Client: How does a nanobody grip a surface where greasy side chains lie among acidic ones? That is the problem on the ribosomal silencing factor RsfS from Gammaproteobacteria.

The target sequence is: MSDITTLTSAVSPLAATQLSTEQLRDLVIDAMEDLKAQDISVLDVRAISDVTDIMIIASGASNRQVAAIANNVVEKAKAQGQQPVGTEGENNSEWVLVDLGDVIAHVMQPEVRAFYQLEKLWETAPEQVVNELASR

The starting nanobody is: QVQLQESGGGLVQPGGSLRLSCAASGFTFSDYAMSWVRQAPGEGREWVSSILPFFNLTFYAKSVKGRFTIARDNVKNTLYLLMDSLKSDDTAVYYCAKFNGENEDSIYSWGQGTQVTVSS

Predicted starting complex, target first:
């Protein structure tokens, strides 16, 4: 009897294997694309954040789609052995945050995303204004 | 009308610490991302740090990362910058800034600034 240990294919995470930042990035993007997230933006924030390496921002057209996209990110991360640090904003799902450590995903309704413009937060002035001040 | 009033600047020796405060009024403080921006003599404005209105997310310029801490108090409508291990390169006027969002004439609304001088 040589089959006593049914080694079910354990392609999924058998042990807590830490995914690289790049693997987490690609996993999150894939999870977002699965549910047709709009306008996926990937920001390398290593230079400006002590808490994460990459922010990924995407839009869902409704609170239901936002919640579904965020949940798919969570479930895909768990399937690869990456336990999420946490999620926030699920109650009304206008903006849901999924914290995976090295990667933080933001899923937002388009109007909320346009209001907060996370991609522009560290800018100080238009380039032309900065050049004018420097020439003084 | 947006009003931002900074305080807490001063003269400090290298390695010293300062705490800047910014009193905000004229808008719903808790809805907006807030930033500190500095300007050294003869230079352009340099973004220092930002804090989002939600999730307690904070961001720091590489030059201040690990030395400065941004915080906000949405009850008192006050933004803070805790500065430790100050260096001469930190000498600047520090501005409190409200992020205005899409389609505004200026990306930030600014306070009047508070002078920080690090000198041995």
């Amino acid at each position: 009897m040589s089959d006593i240990t049914t080694l079910t294919s354990a392609v999924s995470p058998l042990a807590a294997t830490q995914l690289s930042t790049e693997q987490l990035r690609d996993l999150v993007i894939d999870a977002m694309e699965d549910l047709k997230a709009q306008d996926i933006s990937v920001l390398d924030v290593r230079a400006i954040s002590d808490v994460t390496d990459i922010m990924i921002i995407a839009s869902g057209a409704s609170n239901r789609q936002v919640a579904a996209i965020a949940n798919n990110v969570v479930e895909k991360a768990k399937a690869q052995g990456q336990q999420p640090v946490g999620t926030e904003g699920e109650n009304n799902s206008e903006w849901v945050l999924v914290d995976l450590g090295d990667v933080i995903a933001h899923v937002m309704q388009p109007e909320v995303r346009a209001f907060y413009q996370l991609e522009k937060l560290w800018e100080t002035a238009p380039e032309q204004v900065v050049n004018e001040l420097a020439s003084r | 009308q947006v009003q931002l009033q900074e305080s807490g600047g001063g003269l400090v020796q290298p390695g010293g610490s300062l705490r800047l405060s910014c009193a905000a009024s004229g808008f719903t403080f808790s809805d907006y991302a807030m930033s500190w921006v500095r300007q050294a003599p003869g230079e352009g404005r340099e973004w220092v740090s930002s804090i989002l209105p939600f999730f307690n997310l904070t961001f720091y310029a590489k030059s201040v990362k690990g030395r400065f801490t941004i915080a906000r108090d949405n009850v008192k409508n006050t933004l803070y910058l805790l500065m430790d291990s100050l260096k001469s390169d930190d000498t600047a006027v520090y501005y409190c800034a409200k992020f205005n969002g899409e389609n505004e004439d200026s990306i930030y609304s600014w306070g009047q600034g508070t002078q920080v001088t690090v000198s041995s």

Consultant: It has to cover the hydrophobic groups without stranding charges away from water, across a site made of strands, loops and helical turns. The structures and binding effects we discuss may be believable, but all are computed, not measured. Numbering runs sequentially along each chain, with no antibody scheme. Each round starts from the best design so far, the reference, and is judged against it.

Client: The first round combines Phe55Tyr in the binder's CDR2 loop with Ile107Pro in CDR3. What happens?

Consultant: The predicted effect is positive, and both swaps enter the reference. Phe55 lies against the target's strand residues Glu88, Trp95 and Leu97. Tyrosine gives up Trp95 but adds a hydrogen bond to target Asp99 and a backbone hydrogen bond with Glu88. Its hydroxyl plausibly suits this acidic border. Binder position 107 only grazes the target either way, but the pose shifts, and this round cannot divide the credit.

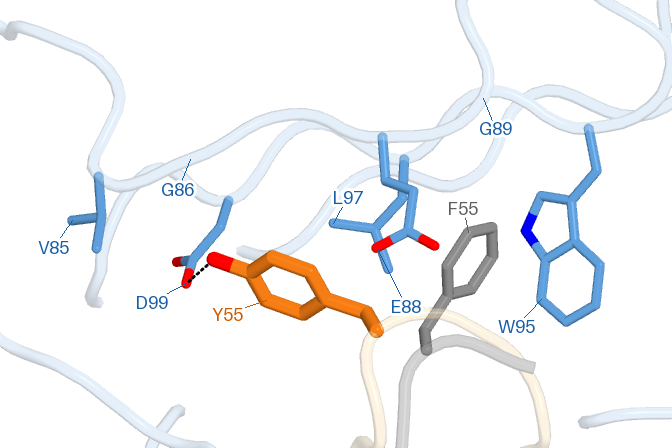
Phe55Tyr beside target Glu88, Trp95, Leu97 and Asp99, with the old side chain gray, the new one orange and target residues blue. These views use one predicted model apiece and draw its polar contacts as dashes; the description keeps to bonds found in a majority of the models.

Client: What about Phe54Ile, next door in CDR2?

Consultant: This swap has a positive predicted effect and is kept. Isoleucine retains the ring's contacts with target Glu88, Trp95 and Leu97, dropping Gly89, while binder Phe59 loses target Ser49. Lost contacts hardly explain a gain, though a compact branched side chain may fit these strands more comfortably.

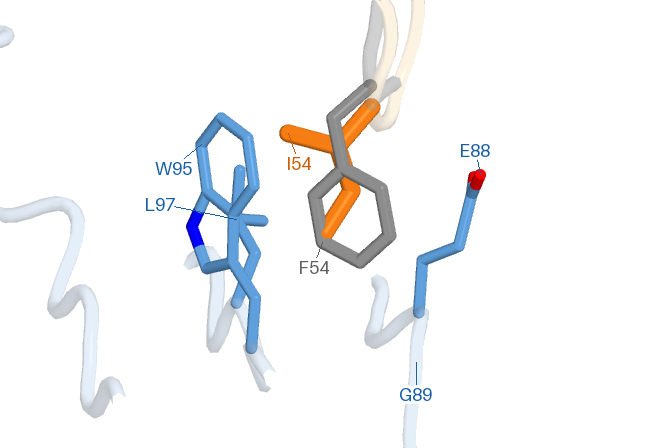
Phe54Ile with target Glu88, Gly89, Trp95 and Leu97.

Client: And Gly101Pro in CDR3?

Consultant: The prediction is neutral, so the reference stands. Glycine only brushes the target's helical Phe115, whereas proline rests against it, and binder Glu104 gains a backbone hydrogen bond with target Arg136. Those additions bring no evident benefit.

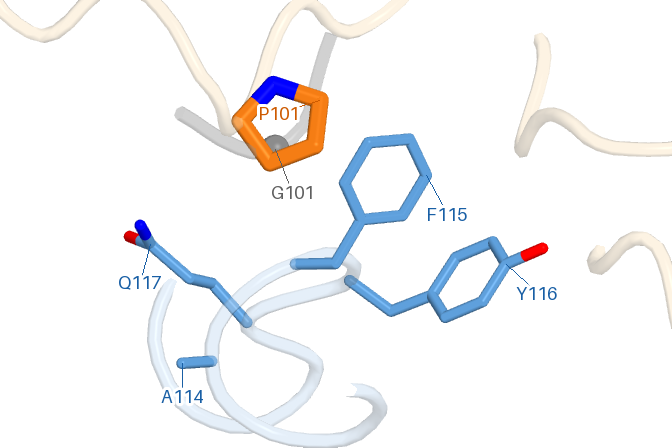
Gly101Pro near target Ala114, Phe115, Tyr116 and Gln117.

Client: Suppose Tyr55Lys comes with Glu102Gly in CDR3.

Consultant: Then the predicted effect is strongly negative. Lysine keeps the backbone bond with target Glu88 and still touches Leu97 and Asp99, but loses the Gly86 contact and the hydrogen bond to Asp99. Binder position 102, previously marginal, gains a backbone-to-backbone bond with target Phe115. Losing tyrosine is a plausible cause, although two things change here.

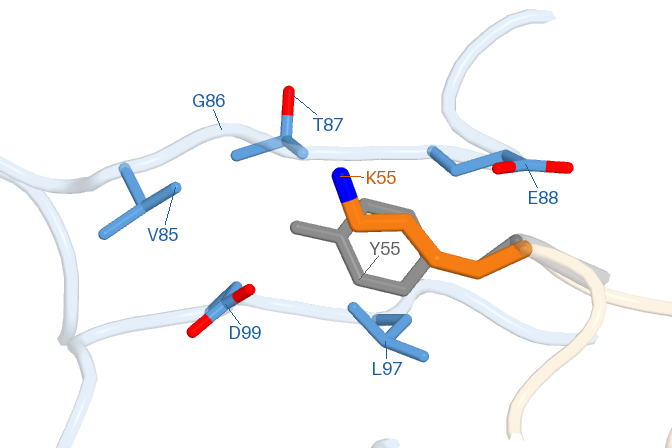
Tyr55Lys among target Gly86, Glu88, Leu97 and Asp99.

Client: How does Tyr55Lys fare with Gly101Leu instead?

Consultant: Again there is a large negative predicted effect. This time lysine forms a salt bridge with target Asp99, and leucine reaches target Phe115 and Gln117, while binder Phe99 loses target Tyr116. Pairing opposite charges looks attractive, but a flexible chain may be a poor substitute for a ring that covers the strand and also presents a hydrogen bond donor.

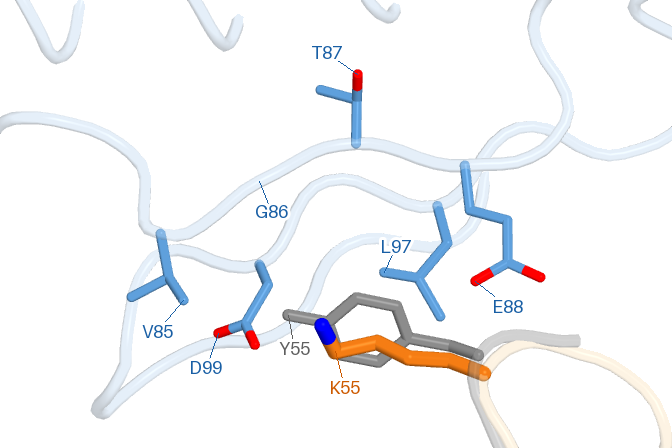
Tyr55Lys with target Gly86, Thr87, Glu88, Leu97 and Asp99.

Client: The next round makes Ser50Tyr and Pro53Val, both in CDR2.

Consultant: Their predicted effect is negative. Each keeps its target partners, Leu121 for position 50, and Trp95 and Tyr116 for position 53. Nearby, however, binder Leu52 loses target Trp95 and binder Leu57 loses target Ile104, despite gains elsewhere. Extra bulk or the loss of proline's rigidity could be disturbing the loop, and the pair cannot tell us which.

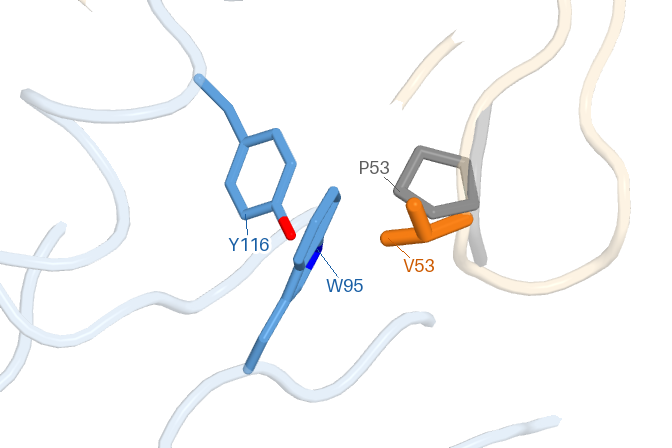
Pro53Val beside target Trp95 and Tyr116.

Client: What does Tyr55Arg do alone?

Consultant: It comes out strongly negative in the prediction. Arginine makes a salt bridge with target Asp99 and preserves the Glu88 backbone bond and Leu97 contact, but no longer touches Gly86. With no second swap involved, this suggests that a complementary charge cannot make up for tyrosine's shape and hydrogen bonding, perhaps because stripping water from a charged group is costly.

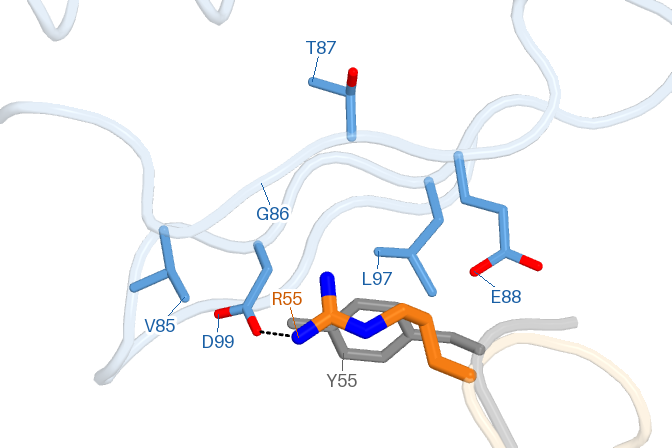
Tyr55Arg among target Gly86, Glu88, Leu97 and Asp99.

Client: How about Leu52Asn with Ile54Leu in CDR2?

Consultant: The predicted effect is negative by a wide margin. In the reference, Leu52 lies on target Trp95 and Leu118, and Ile54 on target Glu88, Trp95 and Leu97. The variant cannot be placed reliably on the target, so its contacts are unknown. A polar amide in that greasy patch is a reasonable suspect, but the altered branching at 54 may matter too.

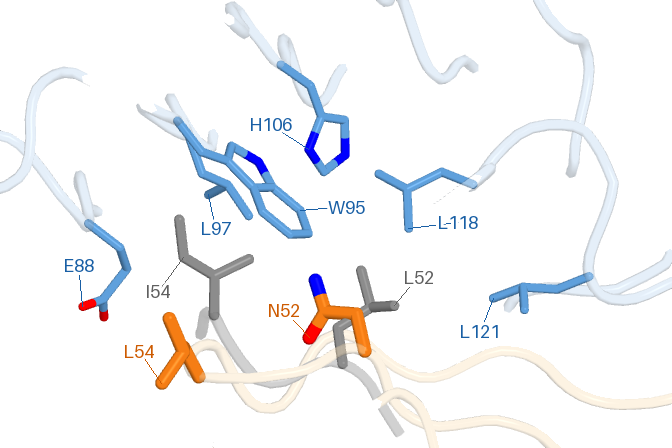
Leu52Asn and Ile54Leu with target Glu88, Trp95, Leu97 and Leu118.

Client: And Tyr55Asp together with Glu102Gln?

Consultant: That pair has a strongly negative predicted effect. Aspartate keeps the backbone bond with target Glu88 but puts a negative charge close to both Glu88 and Asp99, which probably repel it. Binder Leu52 also loses target Trp95. Glutamine gains a hydrogen bond to target Gln117, yet whatever that contributes does not rescue the pair.

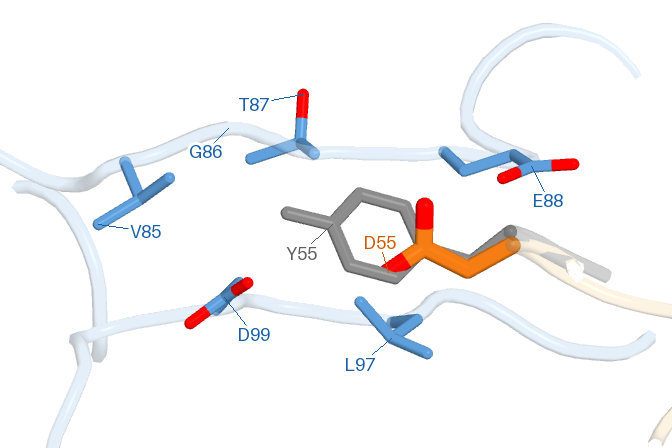
Tyr55Asp near target Glu88, Leu97 and Asp99.

Client: What comes of Pro53Phe plus Gly101Thr?

Consultant: A negative predicted effect. Phenylalanine meets target Trp95 and Tyr116 just as proline does, and threonine settles against target Phe115. Meanwhile the binder's CDR1 slips: Asp31 loses its backbone bond with Tyr116, and Tyr32 loses Phe115. One or both larger side chains may be displacing that loop from the target helix.

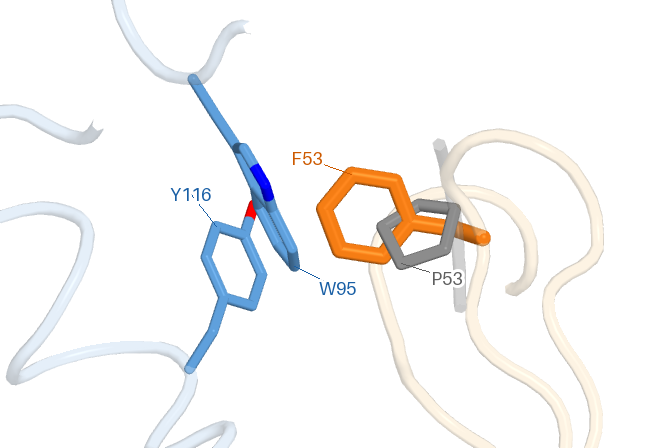
Pro53Phe beside target Trp95 and Tyr116.

Client: Now take Tyr55Phe with Phe99Ala in CDR3.

Consultant: Here the predicted effect is large and negative. Phenylalanine at 55 touches target Glu88, Trp95 and Leu97 but makes neither of tyrosine's hydrogen bonds. Binder Phe99 covers target Tyr116, Gln117 and Leu121, whereas alanine scarcely reaches Leu121. Binder Pro53 and Ile54 shed contacts too. Two parts of the interface suffer at once, so the blame is unassigned.

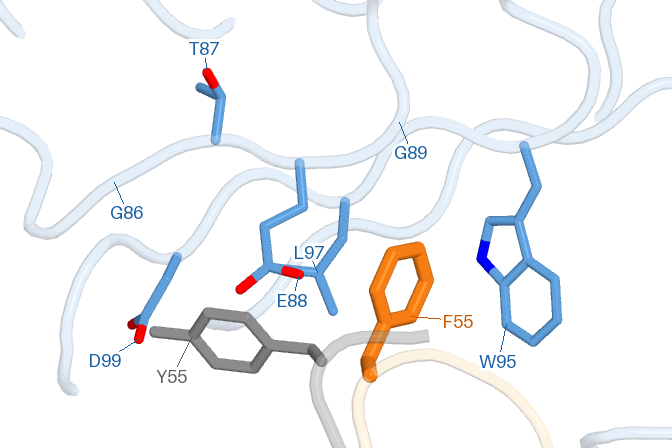
Tyr55Phe with target Glu88, Trp95, Leu97 and Asp99.

Client: What if Ile54Phe accompanies Tyr55Lys?

Consultant: The prediction is strongly negative. The restored phenylalanine has the same target partners as isoleucine, namely Glu88, Trp95 and Leu97. Lysine, however, just skims Glu88 and keeps none of tyrosine's other interactions. Every lysine variant so far fares badly whatever its companion swap, which points toward position 55.

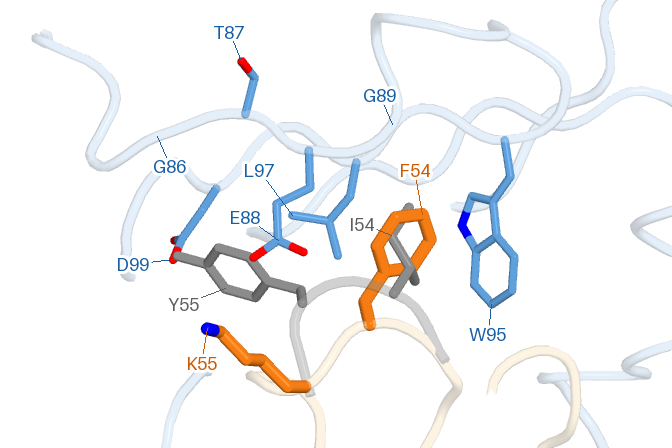
Ile54Phe and Tyr55Lys near target Glu88, Trp95, Leu97 and Asp99.

Client: And Tyr55Phe by itself?

Consultant: Its predicted effect is strongly negative, although only a hydroxyl is removed. The ring still meets target Glu88 and Leu97, but the Asp99 hydrogen bond, Glu88 backbone bond and Gly86 contact disappear. The pose shifts, and binder Pro53, Ile54 and Leu57 each lose a partner, though Leu57 picks up target Leu97. I infer that the hydroxyl helps seat the whole loop, which also supports tyrosine's part in the first round.

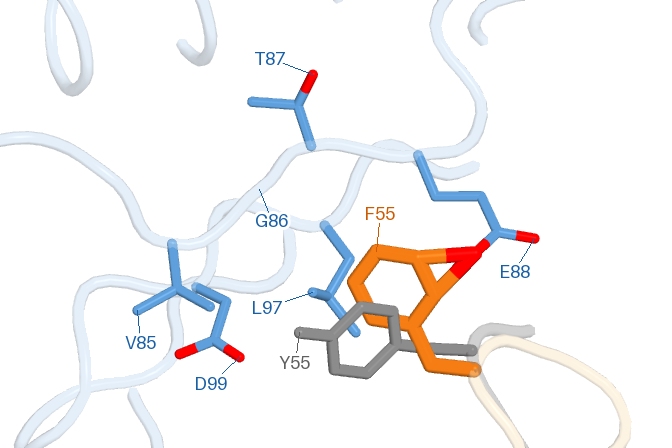
Tyr55Phe among target Gly86, Glu88, Leu97 and Asp99.

Client: Over in CDR1, what does Asp31Leu do?

Consultant: The predicted effect is about neutral, and the swap is not kept. Either residue makes the backbone hydrogen bond with target Tyr116, and binder Glu102 adds a contact with target Ala114. A bond made through the main chain may explain why such different side chains perform alike.

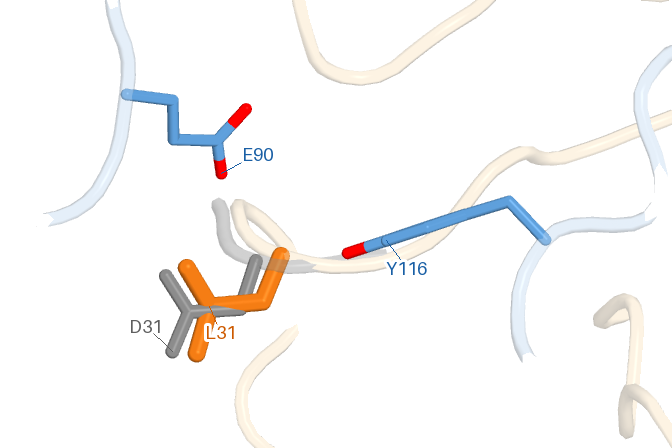
Asp31Leu near target Glu90 and Tyr116.

Client: How does Tyr55His compare with the reference?

Consultant: It has a negative predicted effect, though a milder one than the other replacements of this tyrosine. Histidine hydrogen bonds to target Glu88 and Asp99 and keeps the backbone bond and Leu97 contact, but loses Gly86. A ring with a donor seems to supply part of what tyrosine offers, perhaps falling short in reach.

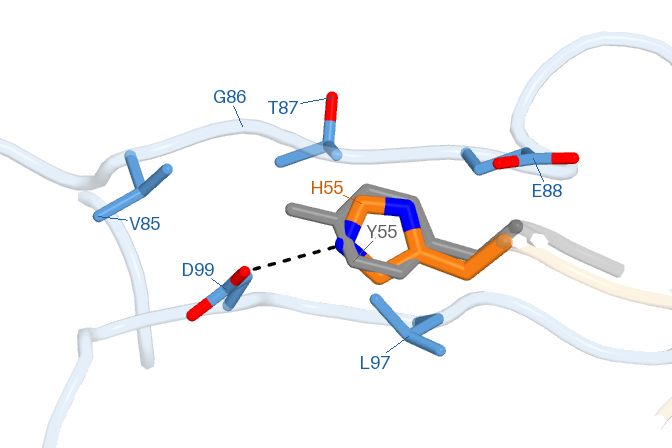
Tyr55His with target Gly86, Glu88, Leu97 and Asp99.

Client: What about Ala33Ile in CDR1 with Phe99Trp in CDR3?

Consultant: Together they give a positive predicted effect and join the reference. Isoleucine keeps alanine's contact with target Leu121 and extends to Tyr116. Tryptophan also stays on Leu121, exchanging phenylalanine's packing against Tyr116 and Gln117 for a hydrogen bond to the Tyr116 backbone, which its indole NH can donate. Fuller hydrophobic packing and the new bond could both help, but neither swap is tested alone.

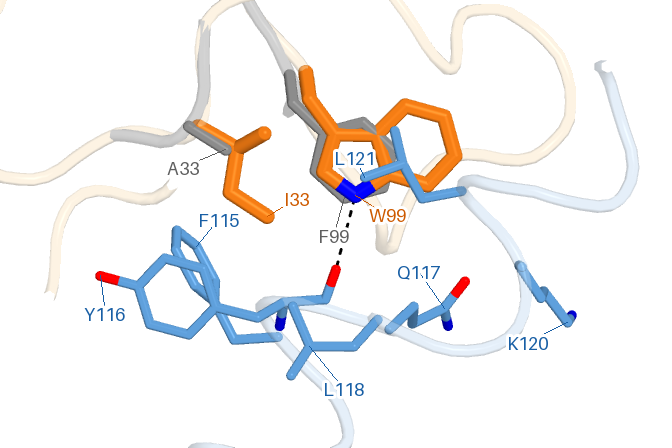
Phe99Trp and Ala33Ile beside target Tyr116, Gln117 and Leu121.

Client: Which design comes out best overall?

Consultant: The one carrying Ala33Ile, Phe54Ile, Phe55Tyr, Phe99Trp and Ile107Pro. Relative to the start, the predicted effect is strongly positive, and the interface is modelled with confidence.

Its sequence is: QVQLQESGGGLVQPGGSLRLSCAASGFTFSDYIMSWVRQAPGEGREWVSSILPIYNLTFYAKSVKGRFTIARDNVKNTLYLLMDSLKSDDTAVYYCAKWNGENEDSPYSWGQGTQVTVSS

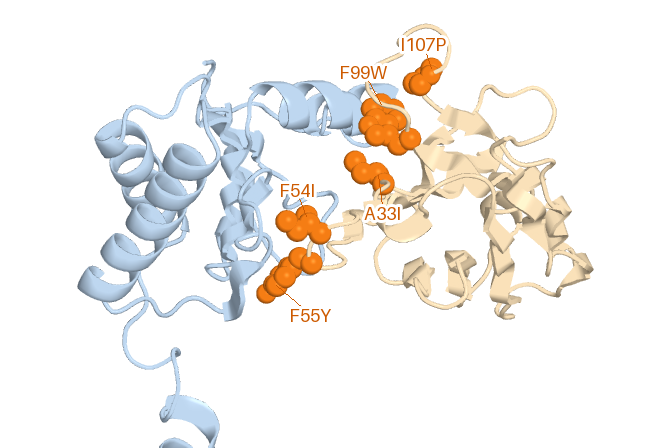
The final complex, with the target pale blue, the binder pale orange and side chains that differ from the start as orange spheres.

Client: So what does this target want from a binder?

Consultant: Most clearly, the predictions favor tyrosine at binder position 55, a neutral ring that lies over target Gly86 and Leu97 while hydrogen bonding to Asp99. Beside it they favor compact hydrophobic residues, Leu52, Pro53 and Ile54, around target Trp95. Against the target's helical Tyr116 and Leu121, they favor Ile33 and Trp99 as a pair. Binder Trp47, Phe59, Tyr60 and Lys65 hold the loop around target Ile48, though no swap tests them.

They argue against a charge of either sign at binder position 55, or removing its hydroxyl. Less certainly, since the evidence comes from paired swaps, they discourage a polar residue at 52, more bulk at 50 or 53, and a tiny side chain at 99. The single swaps at 31 and 101 make little difference. What the predictions favor is snug hydrophobic packing with well-placed hydrogen bonds from uncharged rings.